Designing an antibody Fv against YybR

The target is YybR, a putative helix-turn-helix transcriptional regulator from Methanobrevibacter. The site spans helices and loops from two stretches of its chain, mixing acidic side chains with aromatic and aliphatic ones.

Target sequence: MNNDKKAGKCPMELAMELISRKWVIQILRDMFFRKKRFNEFKDGKSNLSNKVLSNCLKEMEENGLISRNSDENNQSIDYTLTDKGKKLNKVIYELAMFTLTTDLGNDFYDDETKIELENIFKNTLINNY

Starting design: VH: QVQLVQSGAEVKKPGASVKVSCKASGYGLVTLHIHWVRQAPGQGLEWMGYISFSTGITKYAQNFQDRVTMTRDTSISTAYMELSRLRSDDTAVYYCARGDFLSGNFIPMDYWGQGTTVTVSS VL: DIVMSQSPSSLSASVGDRVTITCKSSQSLLKSRINKNFLAWYQQKPGKSPKLLIYWADGLESGVPDRFSGSGSGTDFTLTISSLQPEDFATYYCQQFYSLYTFGQGTKLEIK

Predicted complex (target, then binder):
């Protein structure tokens, strides 16, 4: 256990410790697409409870992937990617490309939609970084 | 929150065209399809088509293919639906609605504009 | 094109009743590899825009009361309201999004 940090633990294992919790990748995706408010992360995720989302955001903050920011006047809370969190852009991009370039996406997307999605993910996650 | 705000009511004569706008505000416009759905008085909902906000790619319902044009202007976050060669049976409320790839479940129409009444009369 | 048929066209019910509305499609809406039915349900009150209730046949949209539920698979789908409230009197539409988009003709739910 303790030797894993010193004994050449696989870089994948280290990354998975940060991102393997359910919803983490989906929340990171949402933040790259400029979502920043608690309720925005719940959009389209009907089985994501407030308690689970709150715990997930807290863990992501503790792991240095996101920052929690308070607005002085309206008491609103925003979540934004840190520089460390932003380095996961290509991971999210390649997950999307896996779906779009294999038969997994064929039930959801025709060819025109695949091209549209490829452009959206490339522009948001690659070209802007 | 995403909001869709449509242009005001229109009165047109047969043979004219109408162009309805739908301004999207809030976050994340790059993942949106803007659908157009109409509802004639006392009738059900009829899907007309959509436009992709990021690419401008359109899909039209067959019944509207030769008369409808959907466009968008990304600089002002606005989609447009133009219906030409209007007839009296085009009198309806025209709605825009959002479809979003990032809603987690690929949900088709989760936010709707307030509707735009178009009246076609001689 | 996929044709969507709702039943009944209208019904009358009292507050507290359990209400069931059905929707049939002319072909299967199930994509079996992912086990998802591409069907949604909407509520529309007079003079208002439609509101999404149910997606993927049984998924409850955020903010929709849990007295609403969806069920069914393939070609036969059901919207259920377990205990009718005064604000539930409206017209209900099913919609397929398996291939393009088609609405059912609607079911008007009226107060008895």
């Amino acid at each position: 256990m303790n030797n894993d940090k010193k004994a050449g633990k696989c870089p994948m294992e280290l990354a998975m410790e940060l991102i393997s919790r359910k919803w983490v990748i989906q929340i990171l995706r949402d933040m790259f697409f400029r979502k920043k408010r608690f309720n925005e992360f719940k959009d389209g995720k009907s089985n994501l409870s407030n308690k689970v989302l709150s715990n997930c955001l807290k863990e992501m903050e503790e792991n240095g992937l996101i920052s929690r920011n308070s607005d002085e006047n309206n008491q609103s809370i925003d979540y934004t990617l840190t520089d460390k969190g932003k380095k996961l852009n290509k991971v999210i991009y390649e997950l999307a490309m896996f779906t779009l370039t294999t038969d997994l996406g064929n039930d959801f997307y025709d060819d025109e939609t695949k091209i549209e999605l490829e452009n959206i993910f490339k522009n948001t996650l690659i070209n802007n970084y | 929150q995403v909001q869709l705000v449509q242009s005001g009511a229109e009165v047109k004569k047969p043979g004219a065209s109408v162009k309805v706008s739908c301004k999207a505000s809030g976050y994340g416009l790059v993942t949106l399809h803007i659908h157009w759905v109409r509802q004639a008085p006392g009738q059900g909902l009829e899907w007309m088509g959509y436009i992709s906000f990021s690419t401008g790619i359109t899909k039209y319902a067959q019944n509207f293919q030769d008369r409808v044009t959907m466009t968008r202007d990304t600089s002002i976050s606005t989609a447009y639906m133009e219906l030409s060669r209007l007839r009296s049976d085009d009198t309806a409320v025209y709605y825009c609605a959002r479809g979003d790839f990032l809603s987690g479940n690929f949900i088709p129409m989760d936010y709707w504009g307030q509707g735009t009444t178009v009246t076609v009369s001689s | 094109d996929i044709v969507m048929s709702q039943s009944p066209s209208s019904l009358s019910a009292s507050v507290g009743d359990r209400v069931t509305i059905t929707c049939k499609s002319s072909q299967s809406l199930l994509k079996s590899r992912i086990n998802k039915n591409f069907l949604a349900w909407y509520q529309q009150k007079p003079g208002k825009s439609p509101k999404l209730l149910i997606y993927w046949a049984d998924g409850l949209e955020s903010g929709v009361p849990d007295r609403f539920s969806g069920s069914g698979s393939g070609t036969d789908f059901t919207l259920t309201i377990s205990s009718l409230q005064p604000e539930d009197f409206a017209t209900y539409y099913c919609q397929q999004f398996y291939s393009l988009y088609t609405f059912g003709q609607g079911t008007k739910l009226e107060i008895k």

Residues are numbered sequentially along each chain, with the binder's marked VH or VL. All complexes here are computer models, and the outcomes drawn from them are predictions, not measurements. Each variant is made from and compared with the baseline, the best design so far.

Q: What does methionine in place of VH Phe101, in CDR-H3, do?

A: It outperforms the starting design in silico and becomes the baseline. Phenylalanine lies against target Glu116, Leu117 and Ile120, while methionine here meets Glu116 and Leu117. No new contact explains the gain, though a flexible hydrophobic chain may fit this helix more easily than a rigid ring.

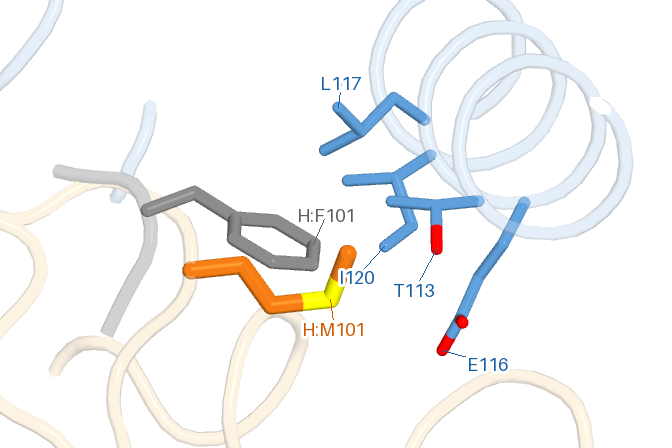
Methionine (orange) in place of VH Phe101 (gray), with target Thr113, Glu116, Leu117 and Ile120 in blue. Here and below, any dashes link polar atoms that lie close in one sampled model; the text follows the consensus of the predictions, so the two can differ.

Q: How does isoleucine in place of VH Gly28, in CDR-H1, fare?

A: It ranks about level, so glycine stays. Glycine only grazes target Phe33, and isoleucine only grazes Phe33 and Arg34. The added hydrophobic surface probably remains too exposed to matter.

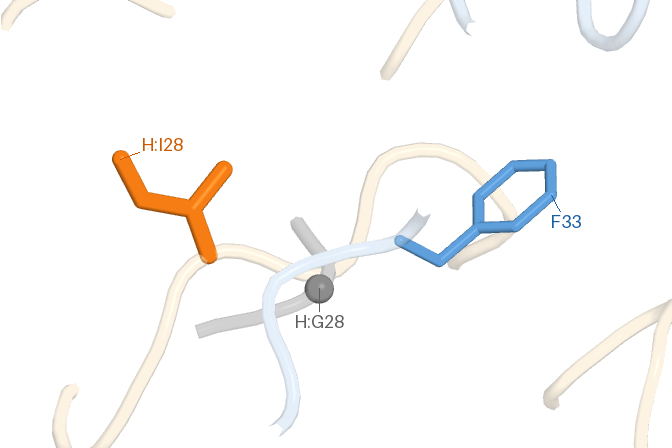
Isoleucine in place of VH Gly28, beside target Phe33.

Q: What about asparagine in place of VL Lys31, in CDR-L1?

A: The edit is expected to hurt and is dropped. Lysine rests against target Asp107 and hydrogen-bonds to its backbone. The variant cannot be placed reliably on the target, so its contacts are unknown. Losing a positive charge beside an acidic residue is a plausible cost.

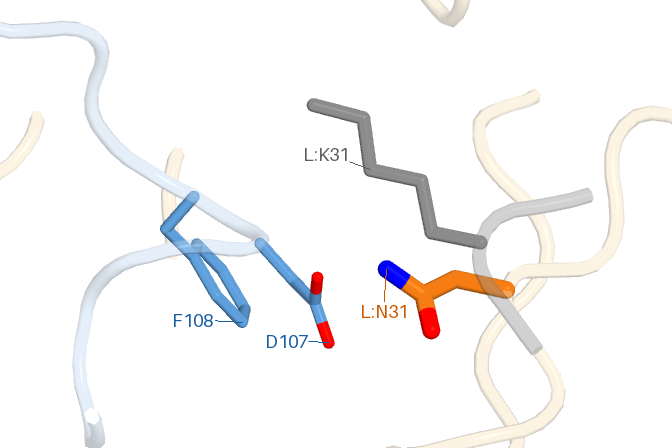
Asparagine in place of VL Lys31, with target Asp107 and Phe108.

Q: What happens with tyrosine in place of VL Arg33, in the same loop?

A: This variant ranks far lower, and arginine stays. Arginine forms salt bridges with target Asp103 and Asp107 and a hydrogen bond to the Asp103 backbone. With tyrosine, the modelled pose is uncertain. A neutral ring cannot make those salt bridges, which likely contributes to the fall.

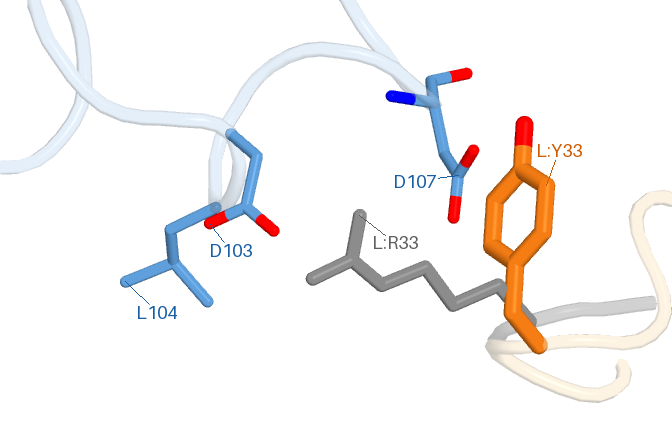
Tyrosine in place of VL Arg33, laid onto the earlier design's pose, with target Asp103, Leu104 and Asp107.

Q: How does lysine in place of VH Ile57, in CDR-H2, compare?

A: The prediction hardly moves, and the baseline stands. Isoleucine brushes target Glu116, whereas lysine finds no lasting partner. Elsewhere, VH Asp110 comes near the similarly charged target Asp43. Simply adding a positive charge near an acidic surface appears insufficient.

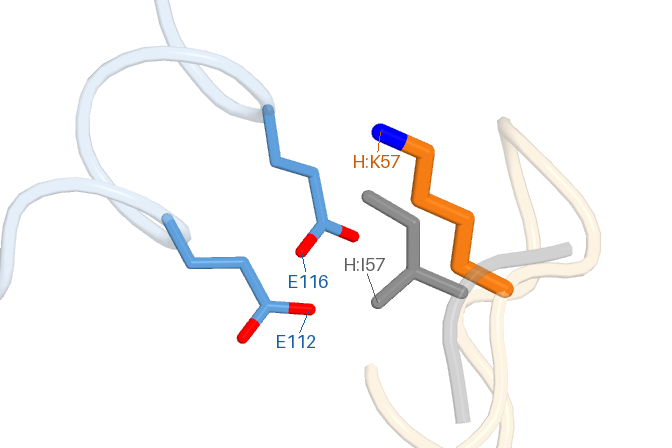
Lysine in place of VH Ile57, with target Glu112 and Glu116.

Q: What comes of tyrosine in place of VH Leu102, in CDR-H3?

A: It underperforms in silico by a wide margin and is set aside. Leucine nestles against target Phe33 and Phe121, a natural pairing of nonpolar surfaces. The variant gives no dependable pose, but tyrosine may be too bulky or too polar for that spot.

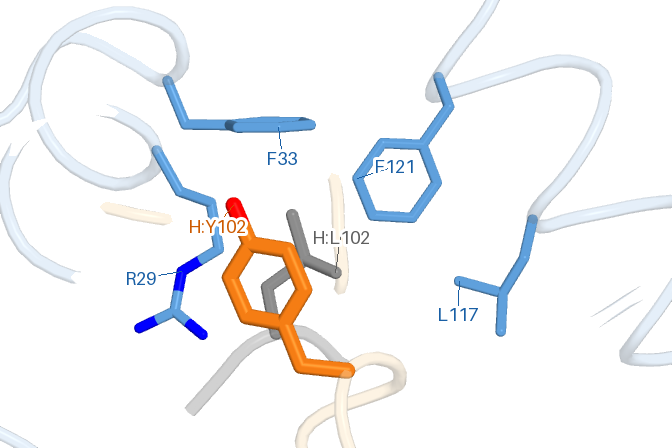
Tyrosine in place of VH Leu102, with target Arg29, Phe33, Leu117 and Phe121.

Q: What does glycine in place of VH Ser52, in CDR-H2, do?

A: It is expected to help and joins the baseline. Serine hydrogen-bonds to target Glu116, which glycine scarcely reaches. However, VH Thr55 now hydrogen-bonds to that glutamate, and VH Ile57 settles against it. Removing a side chain may let its neighbours sit better on the helix.

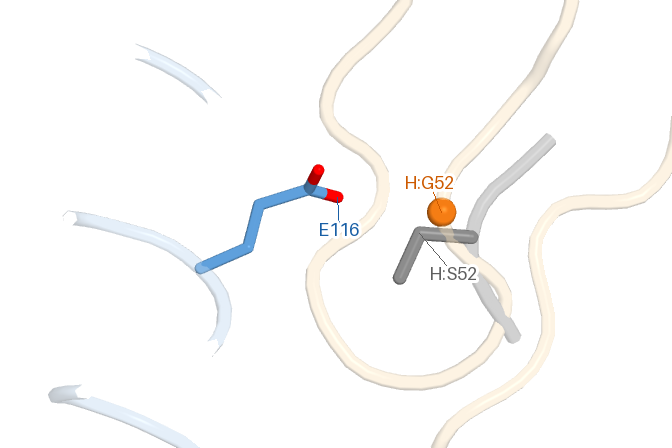
Glycine in place of VH Ser52, beside target Glu116.

Q: How does proline in place of VH Gly104, in CDR-H3, fare?

A: The two rank about equally, so glycine remains. Proline turns a glancing touch on target Gly44 into closer packing, and VH Phe106 gains contact with target Tyr109. Proline also restricts a loop's backbone, but these changes bring no clear predicted benefit.

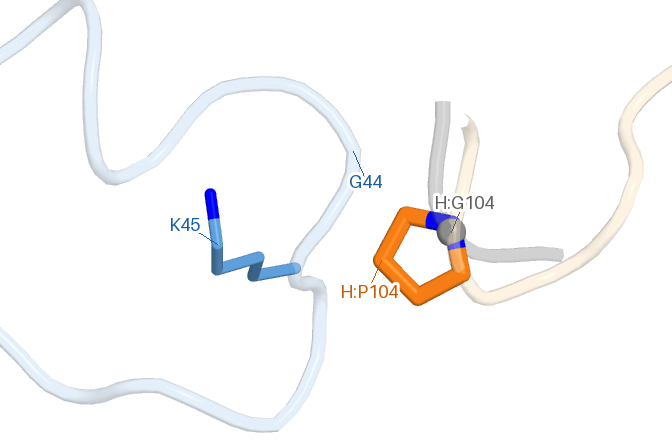
Proline in place of VH Gly104, with target Gly44 and Lys45.

Q: What about glutamine in place of VH Tyr27, in CDR-H1?

A: It is roughly neutral in silico and is not kept. Tyrosine lies along target Lys35, Glu40 and Asp43, hydrogen-bonding to Asp43. Glutamine gives up Asp43, keeps Lys35 and Glu40, and adds target Arg34, apparently an even trade.

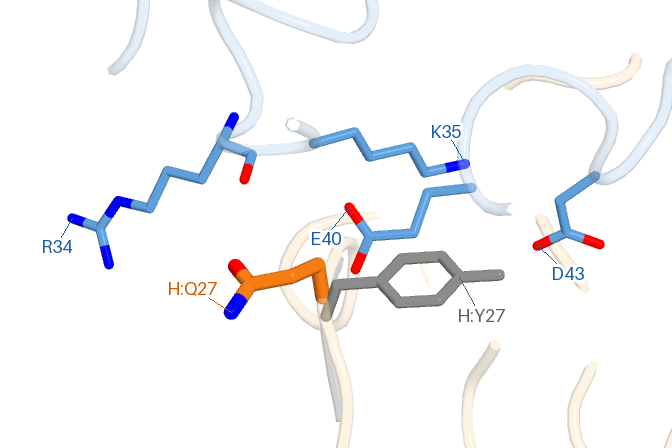
Glutamine in place of VH Tyr27, with target Arg34, Lys35, Glu40 and Asp43.

Q: What happens with tyrosine in place of VH His33, in CDR-H1, together with phenylalanine in place of VL Trp56, in CDR-L2?

A: The pair ranks lower, and neither edit is kept. Histidine hydrogen-bonds to target Glu116, while tyrosine bonds to target Thr113 instead. Either ring at VL 56 rests on target Phe108, which VL Phe38 now also meets. Meanwhile, VL Arg33 gains a hydrogen bond to the backbone of target Leu104 but loses its salt bridge to target Asp103 and its packing against Asp107. The disturbed contacts with acidic residues may explain the decline, but neither edit can be blamed alone.

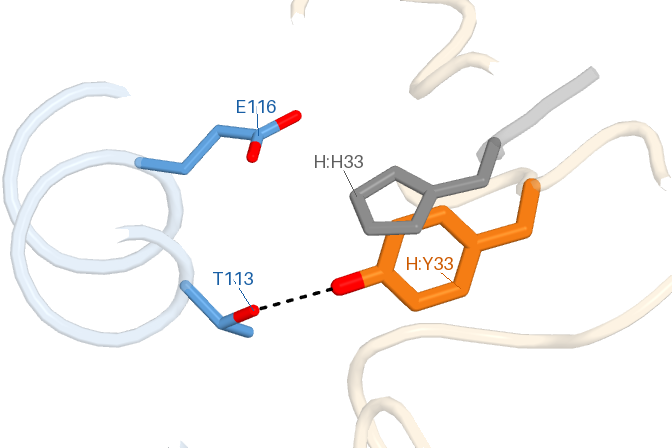
Tyrosine in place of VH His33, with target Thr113 and Glu116.

Q: What happens with glutamate in place of VH Gly104 together with tyrosine in place of VH Ile107, both in CDR-H3?

A: This variant ranks far higher, and both edits enter the baseline. Where glycine only skimmed target Gly44, glutamate makes a backbone-to-backbone hydrogen bond with it, lies against target Lys45, and hydrogen-bonds to the backbone and side chain of target Ser46. Isoleucine had no stable contact, whereas tyrosine presses against target Phe108 and hydrogen-bonds to its backbone.

VH Phe106 also gains packing with target Tyr109 and Thr113, although VH Asp100 ends up near the negative charge of target Asp43. The carboxylate and the hydroxyl-bearing ring seem to anchor CDR-H3 to two separate target loops, though their shares of the gain are unknown.

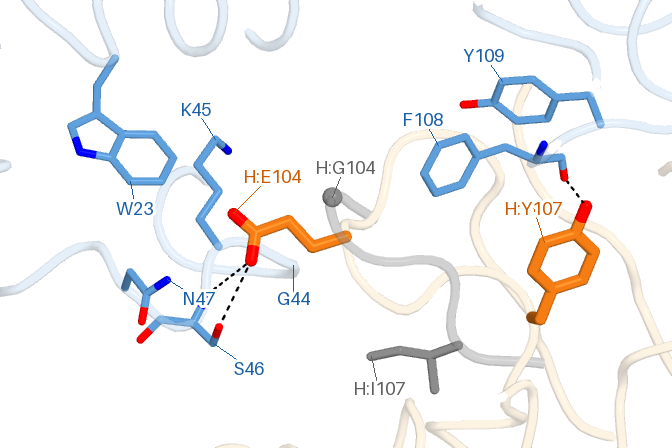
Glutamate in place of VH Gly104 and tyrosine in place of VH Ile107, with target residues including Gly44, Lys45, Ser46 and Phe108.

Q: How does arginine in place of VH Glu104, combined with asparagine in place of VL Lys31, compare?

A: The combination underperforms in silico, leaving the baseline unchanged. Arginine keeps the backbone bond to target Gly44 but loses the contacts with Lys45 and Ser46, perhaps because its positive side chain cannot accept hydrogen bonds as glutamate does. Asparagine keeps the bond to the backbone of target Asp107 and packs against that residue, but lacks lysine's charge. Since asparagine alone ranked lower earlier, the loss cannot be assigned to arginine.

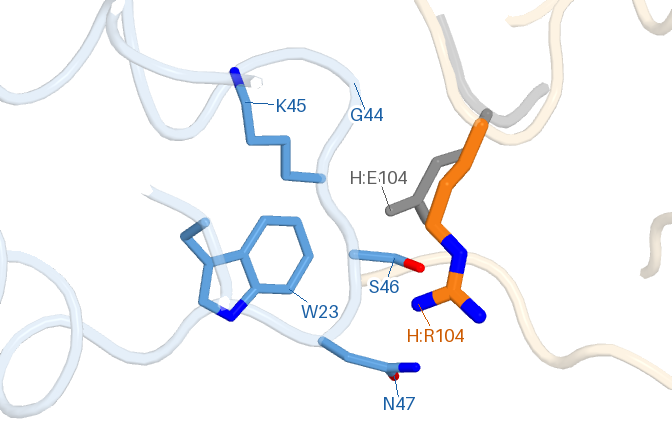
Arginine in place of VH Glu104, with target Trp23, Gly44, Lys45, Ser46 and Asn47.

Q: What comes of leucine in place of VH Thr55, in CDR-H2?

A: Leucine outperforms threonine in silico and is carried forward. Threonine touches and hydrogen-bonds to target Glu116. Leucine gives up the bond but spreads across target Ile115, Glu116 and Asn119, and VH Ser54 gains contact with target Ile120. Broader coverage of the helix seems to outweigh the lost polar contact.

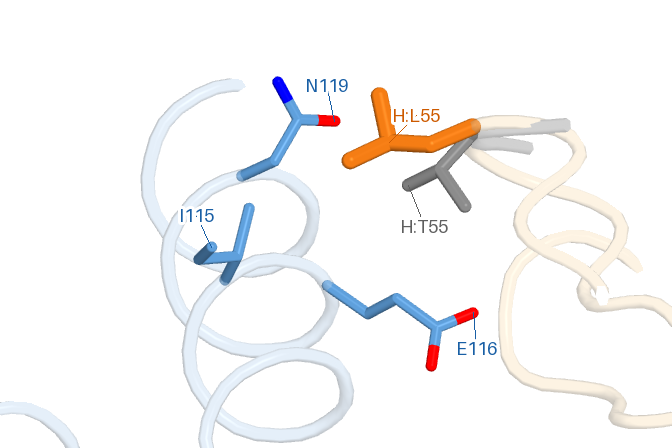
Leucine in place of VH Thr55, with target Ile115, Glu116 and Asn119.

Q: What does lysine in place of VH Tyr107, in CDR-H3, do?

A: It is expected to hurt, so tyrosine stays. Both the packing and the backbone hydrogen bond with target Phe108 disappear, and lysine holds no contact of its own. Elsewhere, VH His33 shifts from target Glu116 to Thr113, and target Asp110 exchanges a salt bridge with VH Lys59 for a hydrogen bond with VH Tyr50. VH Asp100 no longer sits close to target Asp43, but any relief seems too small to offset the losses.

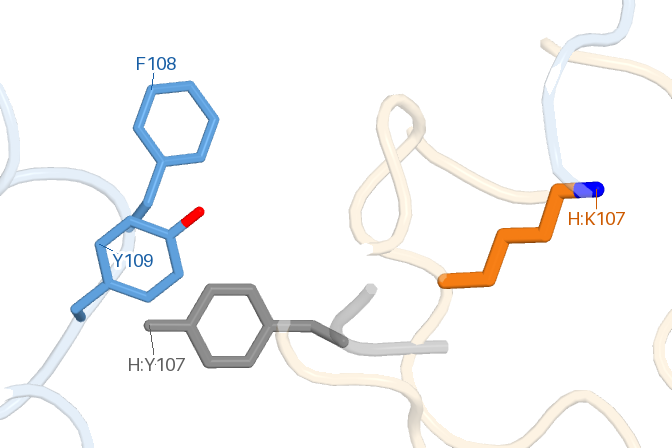
Lysine in place of VH Tyr107, with target Phe108 and Tyr109.

The best design overall carries VH Gly52, Leu55, Met101, Glu104 and Tyr107, with VL unchanged. It ranks far higher than the start, and its interface is modelled with confidence.

Final design: VH: QVQLVQSGAEVKKPGASVKVSCKASGYGLVTLHIHWVRQAPGQGLEWMGYIGFSLGITKYAQNFQDRVTMTRDTSISTAYMELSRLRSDDTAVYYCARGDMLSENFYPMDYWGQGTTVTVSS VL: DIVMSQSPSSLSASVGDRVTITCKSSQSLLKSRINKNFLAWYQQKPGKSPKLLIYWADGLESGVPDRFSGSGSGTDFTLTISSLQPEDFATYYCQQFYSLYTFGQGTKLEIK

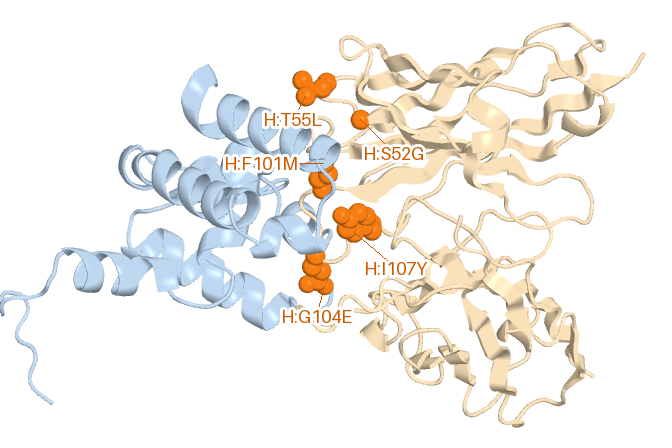
The whole final complex, with the target pale blue, the binder pale orange and the side chains that differ from the start as orange spheres.

Against this target, the predictions favor a CDR-H3 that combines hydrophobic fit with hydrogen bonds to the target's backbone. Nonaromatic, nonpolar side chains suit the helices: VH Met101 against target Leu117 and Ile120, and VH Leu102 against target Phe33 and Phe121. The loops are well served by the pairing of VH Glu104, along target Gly44 to Ser46, with VH Tyr107 at target Phe108. Around target Glu116, the preference is for glycine at VH 52 and leucine at VH 55, with VH His33 retaining its hydrogen bond. Near target Asp107, it is for the positive side chains of VL Lys31 and Arg33.

The predictions argue against neutral replacements for those VL residues, aromatic rings at VH 101 or 102, and lysine at VH 107. The edits tried at VH 27, 28 and 57 are expected to make little difference.